# Nanobody variants against a small-conductance mechanosensitive channel

Target, a small-conductance mechanosensitive channel from Alphaproteobacteria (possibly just one domain): MIIPNGQAWGDVITNYSANPTRRVDFAFSIDYGDDIDKAMEVIRETLMADERVRPEPEIFMAVTAHGESSVDLTARVWVETGDYWAVYFAGLKNVKEAFDKNGISIPYPHRVNIAKKG

Starting nanobody (both chains numbered sequentially): QVQLQESGGGLEQAGDSLRLSCAASGLSSGIGGMGWFRQAPGKEREFVAYIMSYLGSTYYTNSVKGRFTISRDNAKNTVYLQMNSLKPEDTAVYYCARLLYFYPRSGEGAPDYWGQGTQVTVSS

A model of the two together, with the target as the first chain:
């Protein structure tokens, strides 16, 4: 007798390589003198203004590290997989512009701060 | 902690204008913007308007676009709703809310603090 286990076995094997959504990870650094909560809200507002950002899973934000001259912030949003790169590059640009408009200092990424910090 | 207090409601006639205020205290920084919601008799609470804290972008439900304007005065921690060209279907209790997030295209958000509400009644 043929037992139809092939259908049940095939049904439990999921193709994880074809996910319809994808997480976009952002990392930003700000000066120690900046208002961390303001910076996080500016990032949140800027990223959520992009209509390609999905409501679920919910946006995640946190302070992830203290550097020698900076505070590091992370943000994670979910998008349709095909929108990944568009949202990533738009987010980098739009957050930079929003920081500038709101007086949040971005440490220059190629700056050597050793002499200044002593 | 967070306290929201609406004011400015009242009885108006169709075509009139009214301005609602929402005074906020105890807000935590780094949390989303502010919005207005309303609940008509026998209906569920519905989104009316939202304003971002720092970008200042505003969003409206379709039935109030062009008639209502949300604004904020950050120095006073106060959000306003200017309601022009009032219609009887605008009759509702209006609630101020703080939202953890708001997704403009879908209208989805996460209100986590609510005011007590202020009644707006528009007669024909």
């Amino acid at each position: 007798m043929i037992i139809p286990n092939g259908q049940a076995w095939g049904d439990v094997i999921t193709n994880y390589s074809a996910n319809p959504t994808r997480r976009v990870d952002f990392a930003f650094s700000i000066d120690y003198g900046d208002d961390i909560d303001k910076a996080m809200e500016v990032i949140r507002e800027t990223l959520m203004a992009d209509e390609r950002v999905r409501p679920e899973p919910e946006i995640f934000m946190a302070v992830t590290a203290h550097g020698e001259s900076s505070v590091d912030l992370t943000a994670r949003v979910w998008v349709e997989t095909g929108d990944y790169w568009a949202v990533y590059f738009a987010g980098l640009k739009n957050v930079k512009e929003a920081f500038d408009k709101n007086g949040i200092s971005i440490p220059y990424p190629h700056r050597v701060n050793i002499a200044k910090k002593g | 902690q967070v306290q929201l207090q609406e004011s400015g409601g009242g009885l108006e006639q169709a075509g009139d204008s009214l301005r609602l205020s929402c005074a906020a205290s105890g807000l935590s920084s780094g949390i989303g913007g502010m919005g207005w919601f309303r609940q008509a008799p026998g209906k569920e609470r519905e989104f009316v308007a939202y304003i971002m804290s720092y970008l200042g972008s505003t969003y409206y439900t379709n039935s109030v676009k062009g008639r209502f304007t949300i604004s904020r005065d950050n120095a006073k921690n106060t959000v306003y709703l200017q309601m022009n060209s009032l219609k009887p279907e605008d009759t509702a209790v209006y609630y101020c809310a703080r939202l953890l997030y708001f997704y403009p295209r879908s209208g989805e958000g996460a209100p986590d603090y609510w005011g007590q509400g202020t009644q707006v009644t528009v007669s024909s």

All structures and binding outcomes here came from prediction, and none was measured.

## The target's helix and the loop after it

The first variant put valine in place of Tyr54, in the nanobody's CDR2, and scored below the starting design, which served as the template. The tyrosine had lain against Lys38, Glu41, Val42 and Glu45 on a target helix, with its backbone hydrogen-bonded to Glu45. With valine, no reliable binding arrangement emerged. A short, branched side chain probably could not cover that much helix.

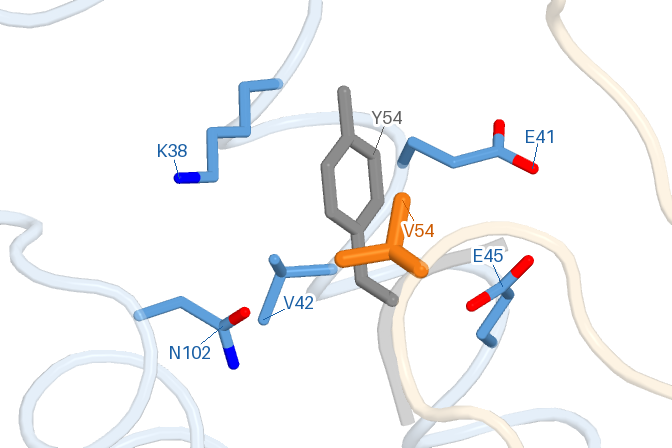
Valine (orange) in place of Tyr54 (gray), with target residues in blue, including Lys38, Glu41, Val42 and Glu45. Only one of the repeated predictions is pictured each time, with dashes for its possible hydrogen bonds; a bond that most other predictions lack is treated as absent in the text.

Methionine in place of Tyr101, in CDR3, was predicted to destabilize the complex severely. The ring had rested on the target's Met48 and Glu58, whereas the variant could not be placed with confidence. Methionine is also hydrophobic, so the loss may reflect a need for a flat, rigid surface.

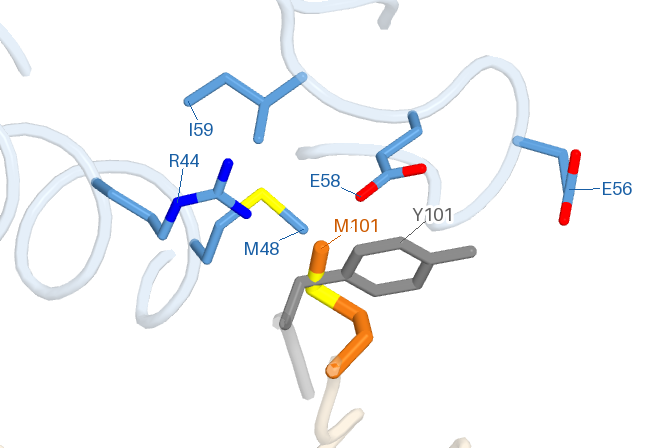
Methionine in place of Tyr101, near the target's Met48, Glu58 and Ile59.

Serine in place of Leu55, in CDR2, was expected to reduce affinity sharply. Leucine had packed against the target's Glu45 and Thr46 and made a backbone hydrogen bond to Glu45. Serine could in principle keep that bond, yet its complex was uncertain, suggesting that the nonpolar bulk mattered.

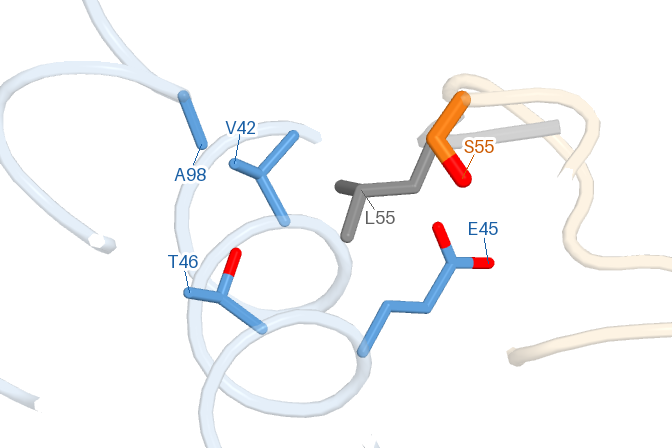
Serine in place of Leu55, overlaid on the template's pose beside the target's Val42, Glu45 and Thr46.

## Around Glu41 and the loop from Glu51

With isoleucine in place of Gly32, in CDR1, the design scored below the template. The glycine had only grazed the target's Glu41, so lost contacts hardly explained why the variant lacked a dependable pose. Isoleucine may have crowded the site or restricted the backbone.

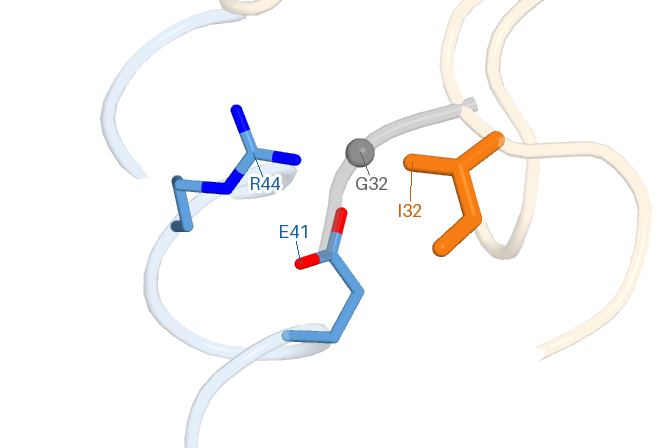
Isoleucine in place of Gly32, near the target's Glu41 and Arg44.

Next door, asparagine in place of Ile31 was predicted to destabilize the complex. Isoleucine had made only marginal contact with the target's Glu41, and the variant gave no trustworthy model to compare. The contacts left this result unexplained.

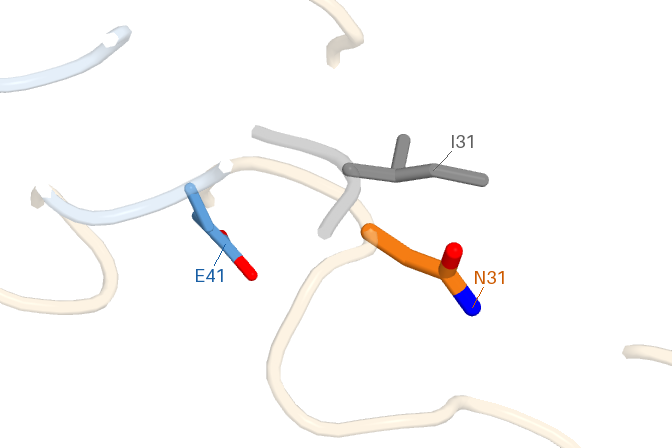
Asparagine in place of Ile31, overlaid on the template's pose beside the target's Glu41.

A variant with proline in place of Arg105, in CDR3, scored far below the template. Arginine had leaned on Glu51 in a target loop, and without it the docking became uncertain. Proline removed a positive charge beside an acidic residue and put a second proline directly after the nanobody's Pro104. Either change could have been responsible.

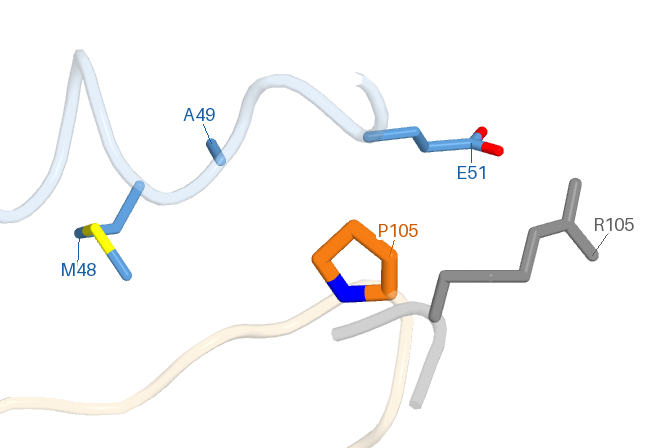
Proline in place of Arg105, near the target's Met48, Ala49 and Glu51.

Asparagine in place of Tyr103, also in CDR3, was expected to reduce affinity greatly. Tyrosine had nestled among the target's Met48, Val53, Arg54 and Pro55, a largely nonpolar patch well suited to an aromatic ring. The variant found no convincing pose, presumably because a small polar amide filled that space poorly.

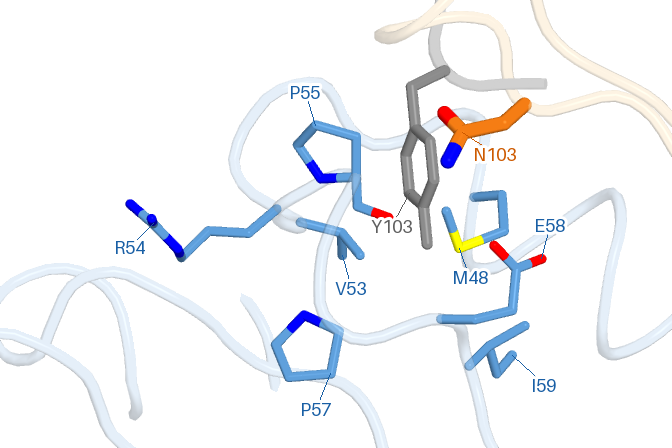
Asparagine in place of Tyr103, with the target's Met48, Val53, Arg54 and Pro55.

Back in CDR2, leucine in place of Tyr54 was predicted to destabilize the complex strongly. As with valine, no credible arrangement replaced the tyrosine's contacts with the target's Lys38, Glu41, Val42 and Glu45. Leucine is the larger of the two yet fared worse, so adding aliphatic bulk did not seem to make up for the ring.

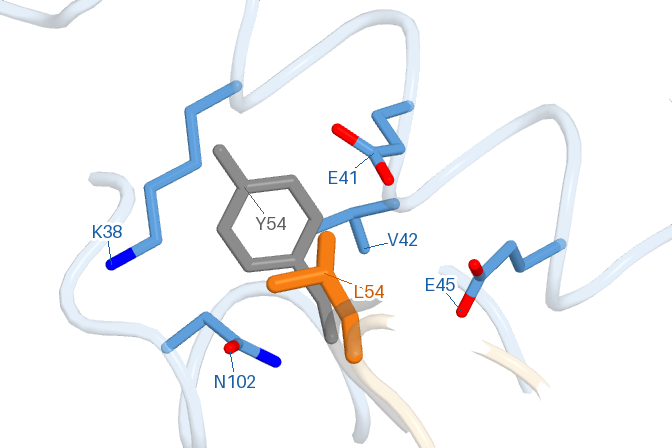
Leucine in place of Tyr54, facing the target's Lys38, Glu41, Val42 and Glu45.

Arginine in place of Ile31 scored above the template. Like isoleucine, it only brushed the target's Glu41, so no new bond accounted for the gain. A long, positive side chain near that carboxylate may have offered an attraction that neutral asparagine could not. This variant became the template.

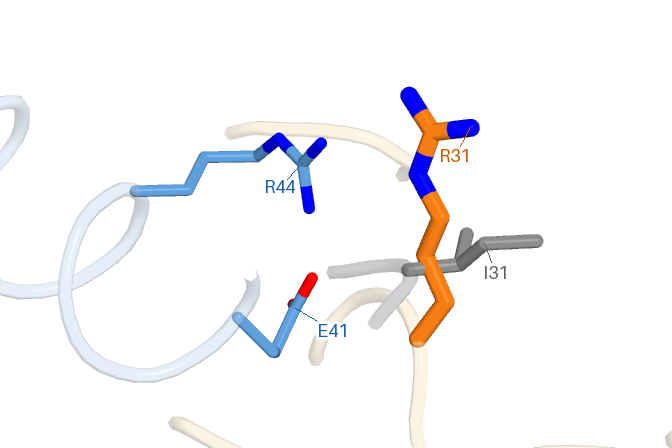
Arginine in place of Ile31, near the target's Glu41 and Arg44.

## Near Met48 and Glu58

Arginine in place of Met52, in CDR2, left the predicted affinity essentially unchanged. It kept methionine's packing on the target's Glu45 and Ala49 and added a hydrogen bond to the backbone of Met48. The cost of drawing a charged group out of water may have offset that bond. The template kept its methionine.

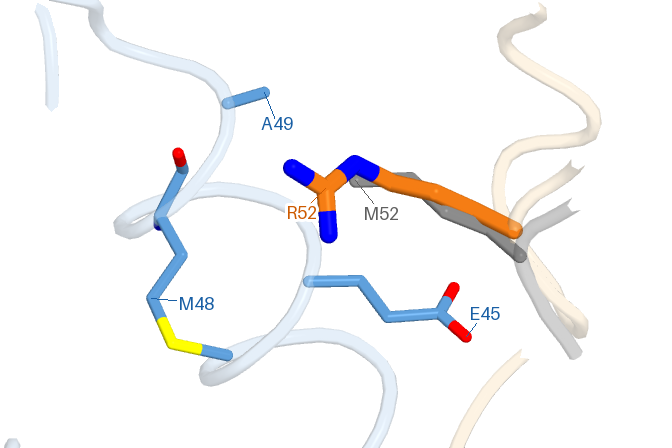
Arginine in place of Met52, beside the target's Glu45, Met48 and Ala49.

Lysine in place of Tyr103 was expected to reduce affinity. The ring's packing on the target's Met48, Val53, Arg54 and Pro55 gave way to a glancing contact with Glu58, and the nanobody's Tyr101 lost its own contact with Glu58. Its Arg31 gained a salt bridge to the target's Glu41, apparently too little compensation.

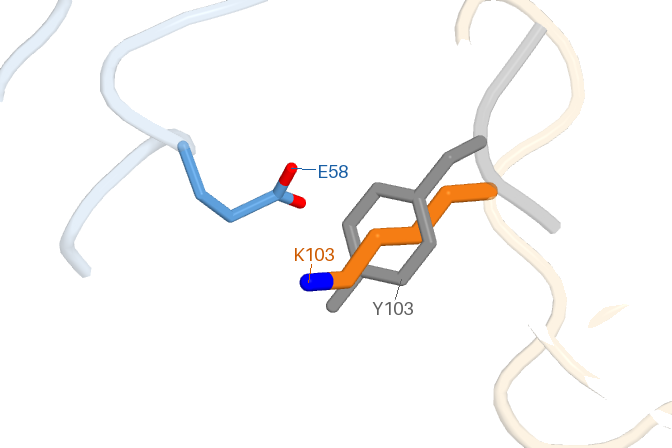
Lysine in place of Tyr103, with the template overlaid on the variant's pose near the target's Glu58.

Lysine in place of Ala110, in CDR3, was predicted to stabilize the complex. Alanine had made no consistent contact, while lysine just reached the target's Glu58, and the nanobody's Arg31 formed a salt bridge with the target's Glu41. Here the positive charge approached Glu58 without displacing an aromatic ring, which plausibly made the difference. The substitution joined Arg31 in the template.

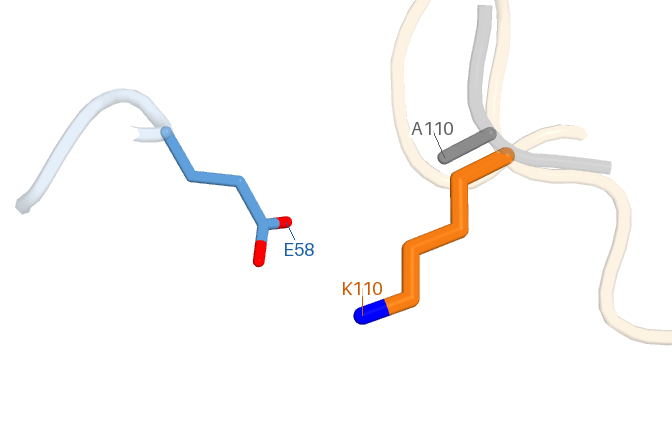
Lysine in place of Ala110, near the target's Glu58.

Lysine in place of Tyr103, tried on this updated template, scored far below it. Here the tyrosine had packed on the target's Met48, Arg54 and Pro55 and hydrogen-bonded to the backbone of Ile59. The variant had no well-defined pose, consistent with a flexible, charged chain being unable to do both jobs.

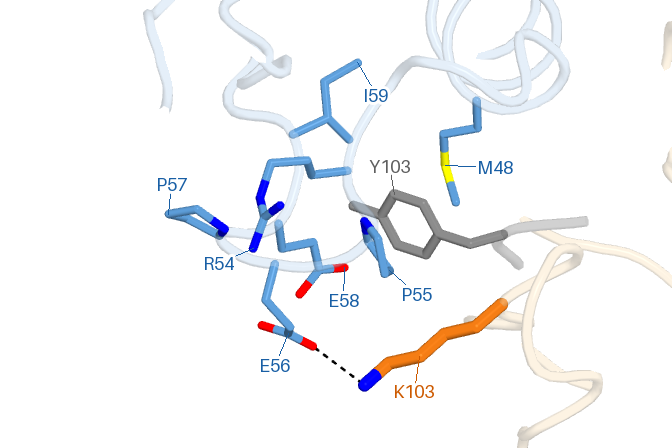
Lysine in place of Tyr103, with the target's Met48, Arg54, Pro55 and Ile59.

## Along the helix from Lys38 to Ala49

Serine in place of Gly30, in CDR1, scored about level with the template. Glycine had skimmed the target's Glu41, and serine added equally faint contacts with Asp37 and Lys38. The position seemed too peripheral for such a small change to matter, and glycine stayed.

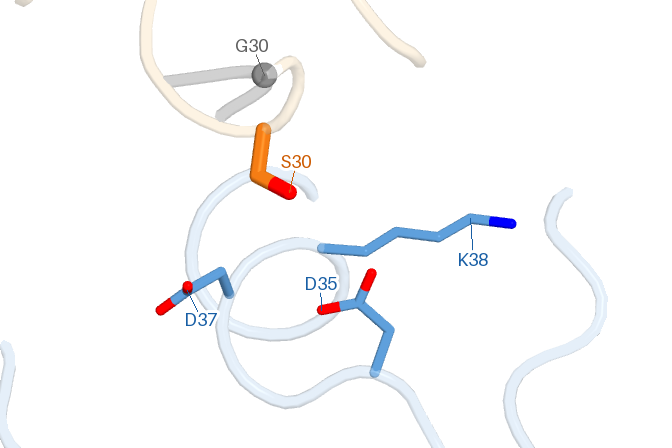
Serine in place of Gly30, near the target's Asp35, Asp37 and Lys38.

Phenylalanine in place of Tyr54 was expected to reduce affinity. It retained the packing on the target's Lys38, Glu41, Val42 and Glu45, along with the backbone hydrogen bond to Glu45, so the contacts did not explain the drop. Unlike valine and leucine, it kept a defined pose. The ring therefore seemed to support the fit, with tyrosine's hydroxyl adding something, perhaps a better match to the charged surroundings.

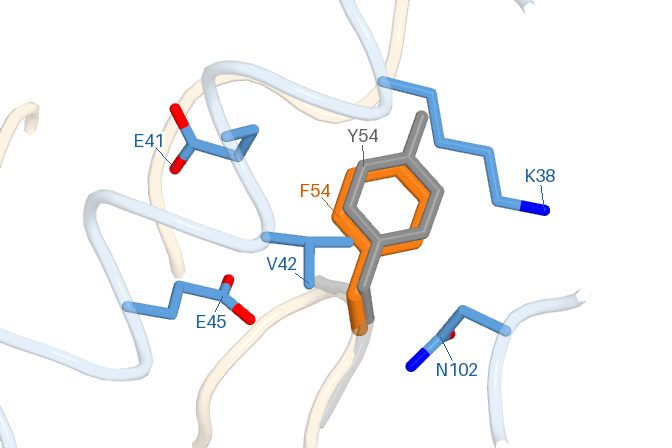
Phenylalanine in place of Tyr54, against the target's Lys38, Glu41, Val42 and Glu45.

Asparagine in place of Ser53, in CDR2, was expected to enhance affinity. Both residues made the same backbone hydrogen bond to the target's Glu45, and no new contact appeared. Asparagine often suits tight turns and may have steadied the loop, though that is conjecture. It was carried forward with Arg31 and Lys110.

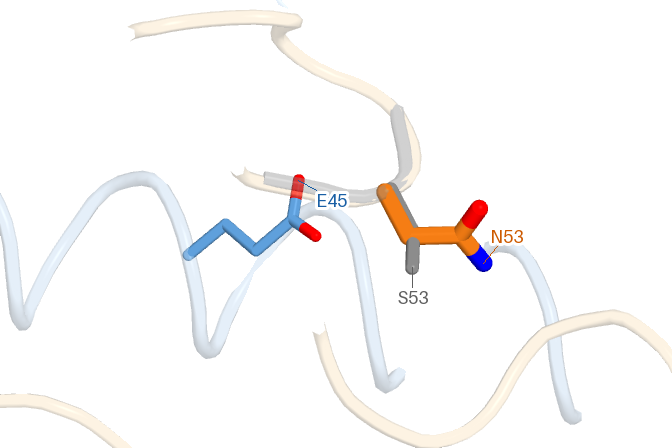
Asparagine in place of Ser53, beside the target's Glu45.

On that template, lysine in place of Tyr103 was predicted to destabilize the complex badly. Where tyrosine had packed on the target's Met48, Val53, Arg54 and Pro55, lysine made no lasting contact. The nanobody also lost Arg31's salt bridge and Gly32's backbone hydrogen bond, both to the target's Glu41, and Glu108's packing on the target's Pro55. Losses reaching as far as CDR1 suggested that this ring helped position the whole nanobody.

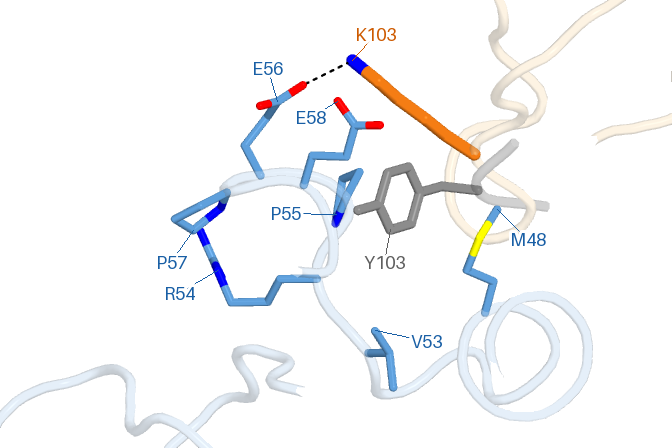
Lysine in place of Tyr103, near the target's Met48, Val53, Arg54 and Pro55.

Alanine in place of Pro104, in CDR3, scored above the template. Alanine kept proline's packing on the target's Ala49 and added a backbone-to-backbone hydrogen bond with Met48. Proline has no amide hydrogen to donate, so the substitution probably freed a donor where the helix could accept one. The nanobody's Arg105 also gained hydrogen bonds to the backbones of the target's Glu51 and Arg52. These gains apparently outweighed Arg105's approach to the target's like-charged Arg54 and the loss of the nanobody's Glu108 contact with Pro55. The substitution was kept.

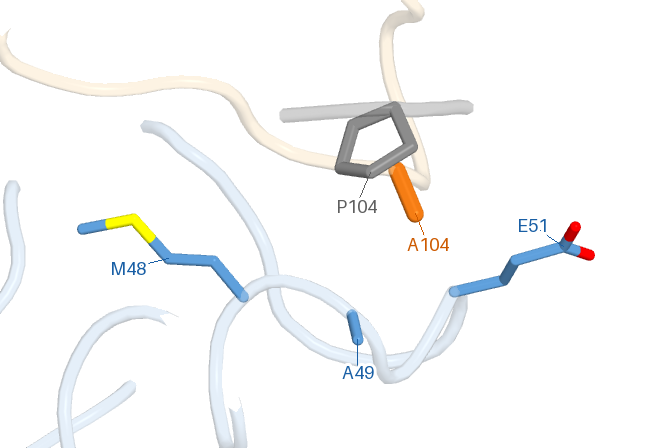
Alanine in place of Pro104, beside the target's Met48, Ala49 and Glu51.

## The interface as a whole

The best design carried Arg31, Asn53, Ala104 and Lys110. It scored far above the starting nanobody, and its interface was predicted with confidence.

Final sequence: QVQLQESGGGLEQAGDSLRLSCAASGLSSGRGGMGWFRQAPGKEREFVAYIMNYLGSTYYTNSVKGRFTISRDNAKNTVYLQMNSLKPEDTAVYYCARLLYFYARSGEGKPDYWGQGTQVTVSS

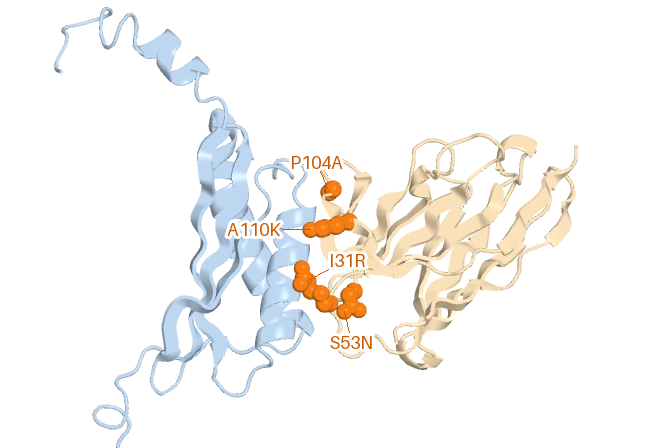
The final complex, with the target in pale blue, the nanobody in pale orange and the substituted side chains as orange spheres.

The predictions favored a binder that covers both the target's helix from Lys38 to Ala49 and the loop that follows. On the helix, CDR2 residues 53 to 55 all hydrogen-bonded to the target's Glu45 through their backbones. Tyrosine was preferred at 54, nonpolar leucine over serine at 55, and asparagine over serine at 53. Position 52 accepted either methionine or arginine.

In CDR3, the models favored tyrosines at 101 and 103, both resting on the target's Met48 and reaching into its loop. Between CDR3 and the end of the helix, they favored alanine at 104, with its backbone free to bond to Met48.

Positive side chains suited the acidic residues around this core. In the final model, the nanobody's Arg31, Arg105 and Lys110 formed salt bridges with the target's Glu41, Glu80 and Glu58, respectively, although the two arginines also lay near the target's Arg44 and Arg54.

The predictions argued against trading the three tyrosines for the aliphatic or polar residues tried, or even for phenylalanine at 54. They also disfavored asparagine at 31, proline at 104 or 105, and isoleucine at 32, where glycine's backbone ended up bonded to the target's Glu41. Added positive charge was favored at the edges of the interface, provided the aromatic packing stayed intact.